Biochemist: Our target is an inhibitor I9 domain-containing protein from Saccharomycetales: MSFKDYIITLKEQASEADVASVKSKVSELGGTIKNEFSLIKGFTASLPVIHFDSIKKHEHVFNVEEDQEVKTQ

The starting binder is a nanobody, numbered sequentially: QVQLQESGGGLVQPGGSLRLSCAASGFTVSTSMMSWVRQAPGEGREWVSTIFTGGDTTYYADSVEGRFTIARDNVKNTLYLLMDSLKSDDTAVYYCARLQSGSGSPGSEYWGQGTQVTVSS

Predicted complex (target, then binder):
């Protein structure tokens, strides 16, 4: 099973319960929550690549993209 | 060392425009998820806008959508917030931020020192 790290950003209108629901869905799909953002509704997670689309299409999710290594200058 | 330096704030009349800049060092802006947040006097920090790495996708708080534009310049390694149709409610200190990315440590959010925007007649 192929895993990648993702940045998952929720819609501004999502409630705390909605955020928790998306996190639970990630875990149900075999993913692991890595880091939660402080001021934007979102988090990073490891997730099987085959489940990318189901998270991206979730009603409370705004965007999902790969969490890439930050390049130093 | 990651560093973020905001500039471009100032005093402006309602309906006016400003461009905020955020010069970054220690990392590449064009491949990072970058945000603007603001803090009005006596209030908590409020998210304003985010630019994502994939396809230059942008997202705005409802309070600023249609008036503010987030952008970046890869050559200058700089993030911008173009603010039009400013209102008194936009008065705040504006911070640019890089949110968590890559395999870095938890809590790797980086913030600048902020730039003051004051909208007053």
């Amino acid at each position: 099973m192929s895993f990648k790290d993702y940045i998952i950003t929720l819609k501004e209108q999502a409630s705390e319960a909605d955020v928790a629901s998306v996190k639970s869905k990630v875990s149900e799909l075999g993913g692991t929550i890595k880091n939660e953002f402080s001021l934007i509704k979102g988090f990073t997670a490891s997730l099987p690549v085959i489940h990318f689309d189901s998270i991206k299409k979730h009603e409370h999710v705004f965007n999902v993209e790969e969490d890439q290594e930050v390049k130093t200058q | 060392q990651v560093q973020l330096q905001e500039s471009g704030g100032g005093l402006v009349q309602p309906g006016g425009s400003l461009r905020l800049s955020c010069a970054a060092s220690g990392f590449t802006v064009s491949t990072s998820m970058m945000s603007w947040v603001r803090q009005a006097p006596g209030e908590g920090r409020e998210w304003v806008s985010t630019i994502f790495t994939g396809g230059d996708t942008t997202y705005y708080a409802d309070s600023v959508e249609g008036r503010f534009t987030i952008a970046r310049d890869n050559v200058k390694n700089t993030l911008y917030l173009l603010m039009d149709s400013l209102k008194s409610d936009d008065t705040a200190v504006y911070y640019c931020a890089r949110l968590q990315s890559g395999s870095g440590s938890p809590g790797s959010e980086y913030w600048g020192q902020g730039t003051q925007v004051t909208v007053s007649s």

Where do they meet?

Structural biologist: The binder covers the target's strand residues Ile7, Thr9, Phe62 and Glu65, the largely hydrophobic loop from Phe37 to Ile40, and loops around Glu12 and Asp67. All structures and outcomes here come from computational prediction of the interface rather than measurement.

Biochemist: Take T57I with R98I. Binder Thr57 in CDR2 touches target Phe62, and Arg98 in CDR3 touches target Val70. Is the effect on affinity positive, negative or null?

Structural biologist: About null, as predicted, so neither is kept. Both isoleucines retain those contacts, suggesting that neither contact needs a polar group.

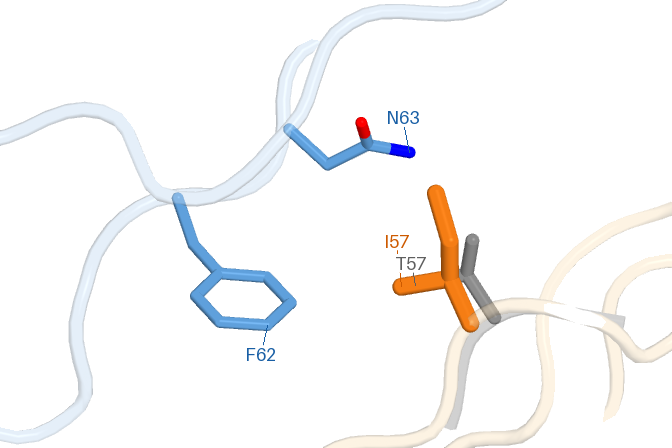
T57I is shown with the old side chain gray, the new one orange, and target Phe62 and Asn63 blue. Dashes in these pictures mark polar contacts in a single prediction; the description keeps to bonds found in a majority of the models.

Biochemist: CDR2's Phe52 lies against target Thr9, Phe62, Asn63 and Glu65. How does F52N stack up against the start?

Structural biologist: Far behind in predicted binding, with no reliable pose. A small, polar amide probably cannot replace the ring's broad packing.

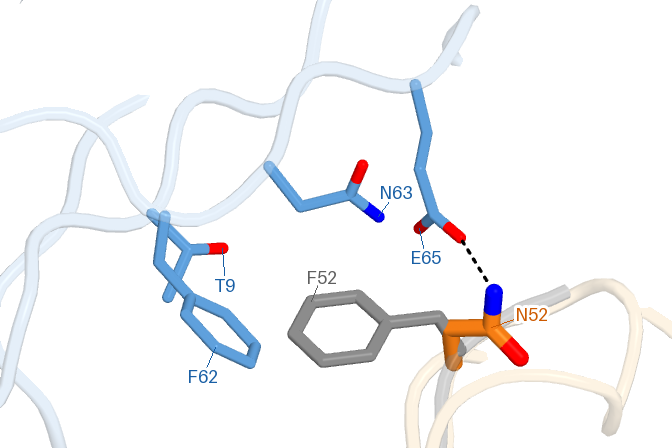
F52N is shown with target Thr9, Phe62, Asn63 and Glu65.

Biochemist: Binder Thr53 hydrogen-bonds to target Glu65, while CDR3's Leu99 touches target Phe37 and Ile40. Should T53I with L99I bind worse?

Structural biologist: No, it is predicted to bind better and becomes the best design so far. Ile53 loses the hydroxyl bond but keeps its backbone bond and adds packing against target Ile7 and Gln68. Ile99 adds target Leu39, and binder Ser101 bonds to target Asp67. Broader hydrophobic contact may explain it, though neither substitution is isolated.

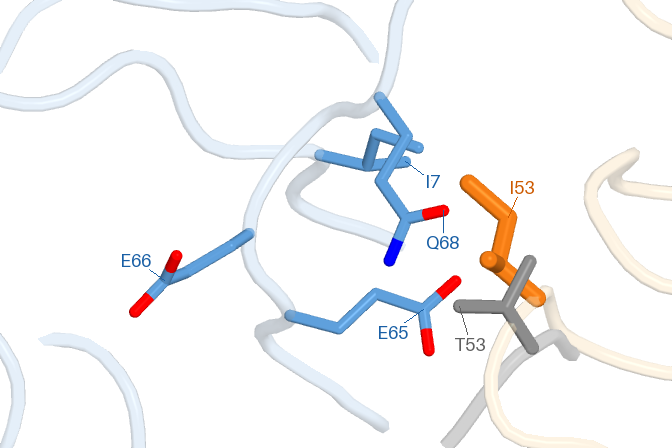
T53I is shown with target Ile7, Glu65, Glu66 and Gln68.

Biochemist: I53V with S101Y changes that isoleucine and the serine, which touches target Ile7 and Asp67. Which way does affinity move?

Structural biologist: Down, in the prediction. Tyr101 meets target Ile7, Phe37, Thr44 and Asp67 but lacks serine's hydrogen bond, while Val53 retains only its backbone bond. Either loss could outweigh the ring's packing.

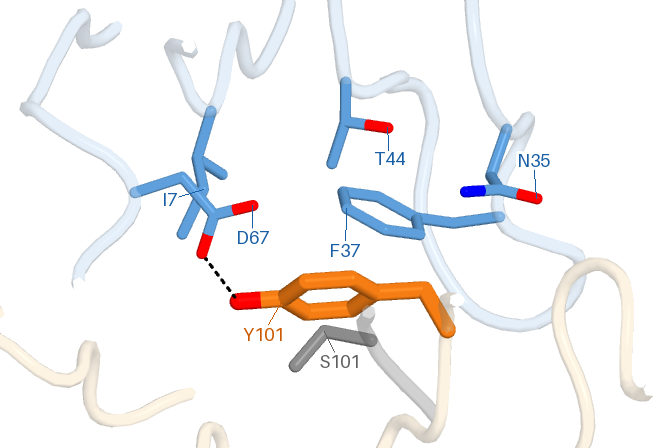
S101Y is shown with target Ile7, Phe37, Thr44 and Asp67, the old binder overlaid on the new pose.

Biochemist: In CDR1, Met33 contacts target Ile7, Phe37 and Ile40, and Ser35 grazes that last residue. How does M33W with S35F compare?

Structural biologist: Its predicted binding falls far behind the best design so far. Trp33 keeps methionine's partners and Phe35 rests on target Ile40, so the contacts don't explain it. The two large rings may crowd the interface.

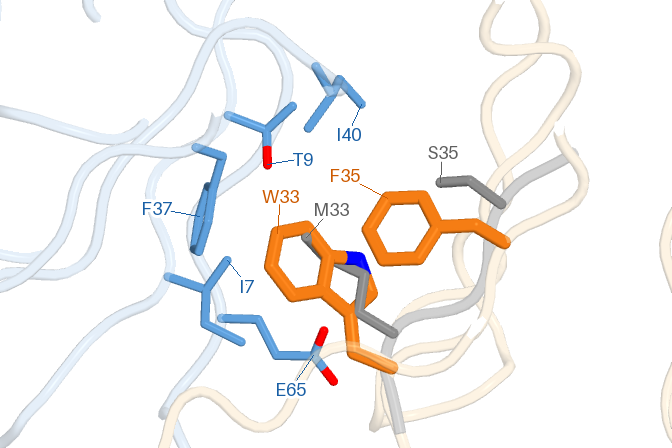
M33W and S35F are shown with target Ile7, Phe37 and Ile40.

Biochemist: Should M33G, removing that same methionine side chain, weaken binding?

Structural biologist: Yes, that is the prediction. Gly33 makes no lasting contact, binder Ile99 loses target Phe37, and binder Ser101 loses its bond to target Asp67. Some side chain here probably supports the neighbouring packing.

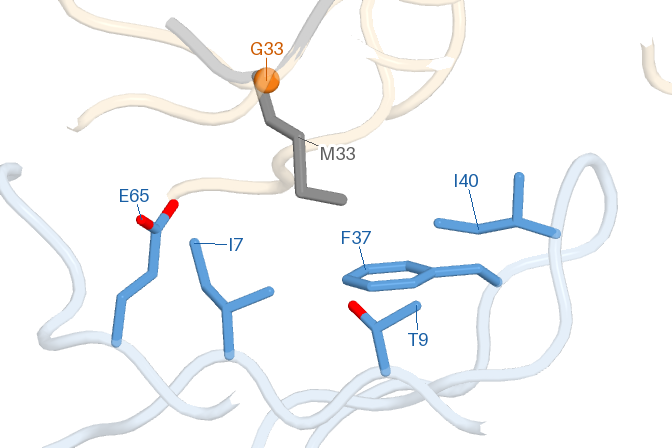
M33G is shown with target Ile7, Phe37 and Ile40.

Biochemist: F52K with G102Y replaces the ring on the target's strands and a CDR3 glycine whose backbone bonds to target Asp67. Positive, negative or null?

Structural biologist: Strongly negative for predicted affinity, and the pose is uncertain. Losing the ring is a plausible cause, as with F52N, but the tyrosine may contribute.

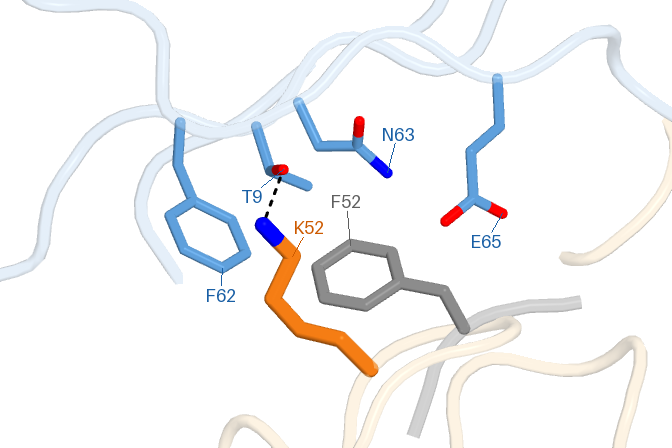
F52K is shown with target Thr9, Phe62, Asn63 and Glu65.

Biochemist: CDR3's Pro106 has no consistent target contact. Where does the P106R mutant stand?

Structural biologist: Ahead in predicted binding, so it is carried forward. Arg106 only brushes target Asn35, but binder Gln100 gains packing against target Ile7, Phe37 and Thr44, while binder Ser101 loses its hydrogen bond. Replacing the rigid proline may let CDR3 settle differently.

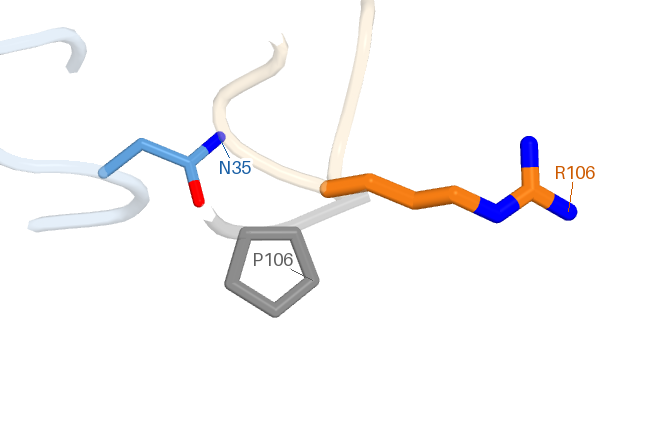
P106R is shown with target Asn35.

Biochemist: Gln100 also bonds to target Asp67. CDR3's Glu109 lies along target Phe37 to Leu39, bonding to that loop's backbone and Ser38 side chain. Should Q100Y with E109V bind worse?

Structural biologist: Yes, worse is expected. Tyr100 preserves glutamine's contacts, but Val109 scarcely reaches target Leu39, and binder Gly102 loses a backbone bond to target Gln68. Losing glutamate's hydrogen bonds seems the likelier cause, though it isn't isolated.

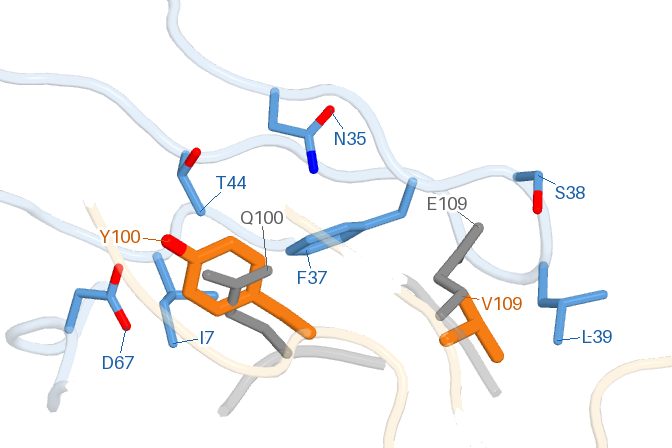
Q100Y and E109V are shown with target Phe37, Ser38, Leu39 and Asp67.

Biochemist: I99L with Q100V changes that glutamine and the isoleucine touching target Phe37, Leu39 and Ile40. What is the effect on affinity?

Structural biologist: Negative, as modelled. Leu99 keeps those partners, but Val100 merely skims target Phe37 and loses the bond to target Asp67. Valine probably lacks the reach, although the leucine could also matter.

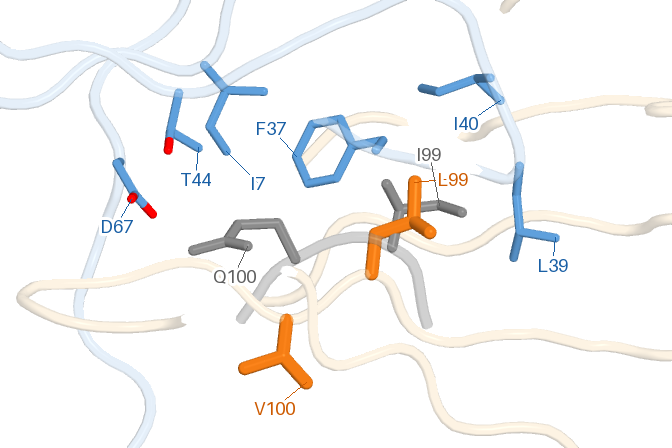
I99L and Q100V are shown with target Phe37, Leu39, Ile40 and Asp67.

Biochemist: Binder Met33 now touches target Ile7, Thr9 and Ile40. How does M33V stack up?

Structural biologist: Ahead in computed binding, making it the best design so far. Val33 touches only target Ile7, but binder Thr31 gains target Gln68 and binder Gly54 gains a backbone bond to target Glu65, while binder Gly102 loses its bond to Gln68. A compact hydrophobic group may let neighbours approach while giving support that glycine cannot.

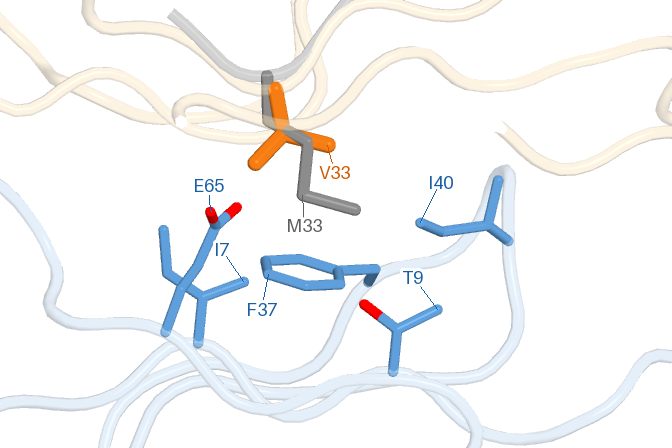
M33V is shown with target Ile7, Thr9, Ile40 and Glu65.

Biochemist: CDR2's Thr50 lightly contacts target Ile40. Should T50W bind worse?

Structural biologist: Yes, far worse in the prediction, with no dependable pose. There is probably too little room for an indole.

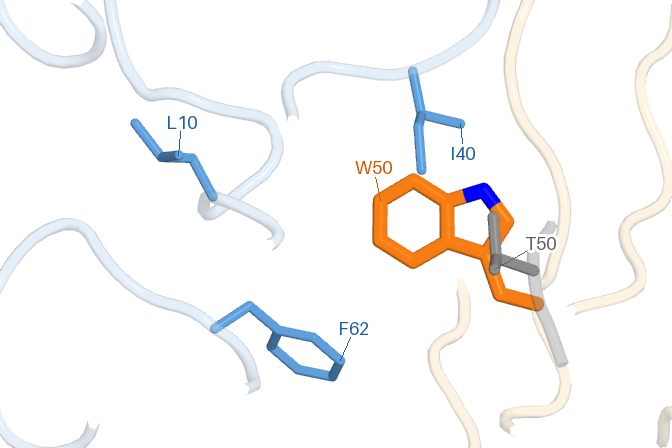
T50W is shown with target Leu10, Ile40 and Phe62.

Biochemist: Binder Ser35 also just reaches target Ile40. Is S35W positive, negative or null?

Structural biologist: Strongly negative for predicted affinity. Trp35 meets target Leu39 and Ile40, but binder Ile99 loses both. The ring appears to displace existing packing, which would also fit the mutant containing S35F.

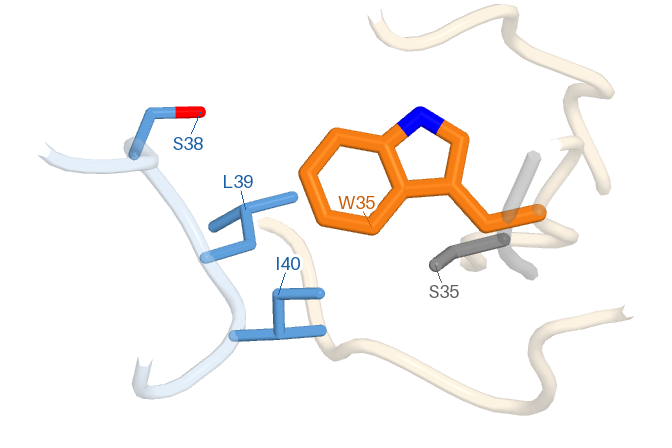
S35W is shown with target Ser38, Leu39 and Ile40.

Biochemist: Binder Gly54 has its backbone bond to target Glu65, and binder Arg106 now lacks a stable partner. How does G54D with R106K compare?

Structural biologist: Ahead in predicted binding, so both are kept. Asp54 retains the bond despite bringing a like charge near Glu65, and Lys106 makes no persistent contact. The contacts don't explain this gain.

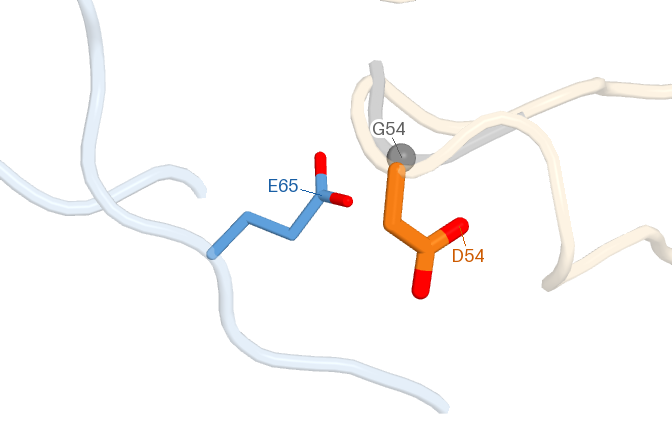
G54D is shown with target Glu65.

Biochemist: CDR1's Thr28 grazes target Lys71 and Gln73. Should T28P weaken binding?

Structural biologist: No, predicted binding is about the same, and threonine stays. Pro28 gives up those faint contacts, suggesting they contribute little.

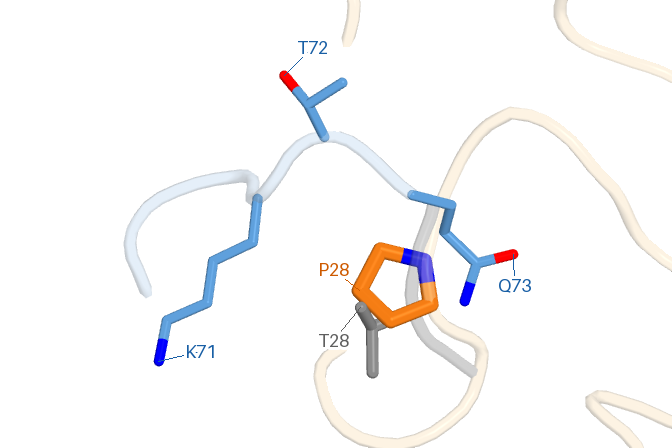
T28P is shown with target Lys71, Thr72 and Gln73.

Biochemist: D54N with Y59I changes the aspartate beside target Glu65 and CDR2's Tyr59, which touches target Lys11 and Phe62 and bonds to target Glu12's backbone. Which way does affinity go?

Structural biologist: Sharply down, as computed. Asn54 keeps its backbone bond, but Ile59 retains only Phe62, and binder Asp62 also loses its bond to Glu12. Losing tyrosine's reach and hydroxyl is the likelier cause, though the substitutions aren't separated.

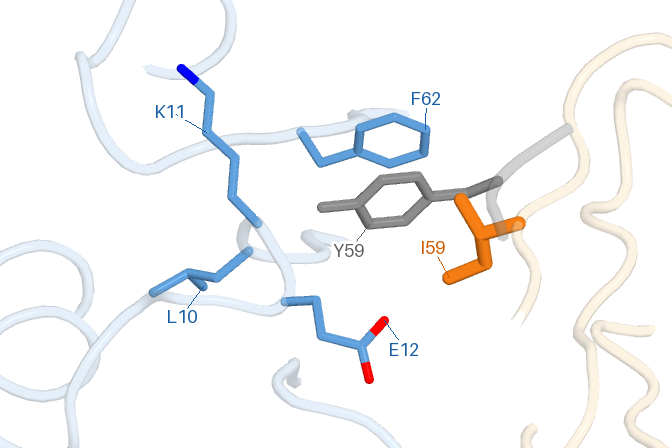
Y59I is shown with target Leu10, Lys11, Glu12 and Phe62.

Biochemist: Which design is best overall?

Structural biologist: The one carrying M33V, T53I, G54D, L99I and P106K, with a confidently modelled interface and far better predicted binding than the start: QVQLQESGGGLVQPGGSLRLSCAASGFTVSTSVMSWVRQAPGEGREWVSTIFIDGDTTYYADSVEGRFTIARDNVKNTLYLLMDSLKSDDTAVYYCARIQSGSGSKGSEYWGQGTQVTVSS

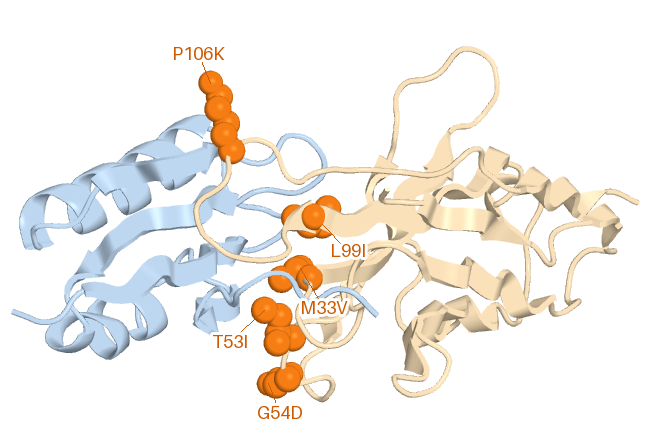
The whole final complex shows the target in pale blue, the binder in pale orange, and side chains differing from the start as orange spheres.

Biochemist: What does this target want from a binder?

Structural biologist: The predictions favor aromatic Phe52 and Tyr59 around target Phe62, Ile53 against target Glu65 and Gln68, and Ile99 on the target's hydrophobic loop, which framework Arg45, Trp47 and Trp111 also cover. They favor long polar side chains at binder positions 100 and 109, bonding to target Asp67 and Ser38 respectively. Several of these preferences rest on paired substitutions.

Elsewhere on the binder, they favor compact valine at 33 and arginine or lysine over proline at 106. They disfavor glycine at 33, large rings at 35 or 50, and giving up the aromatics at 52 and 59.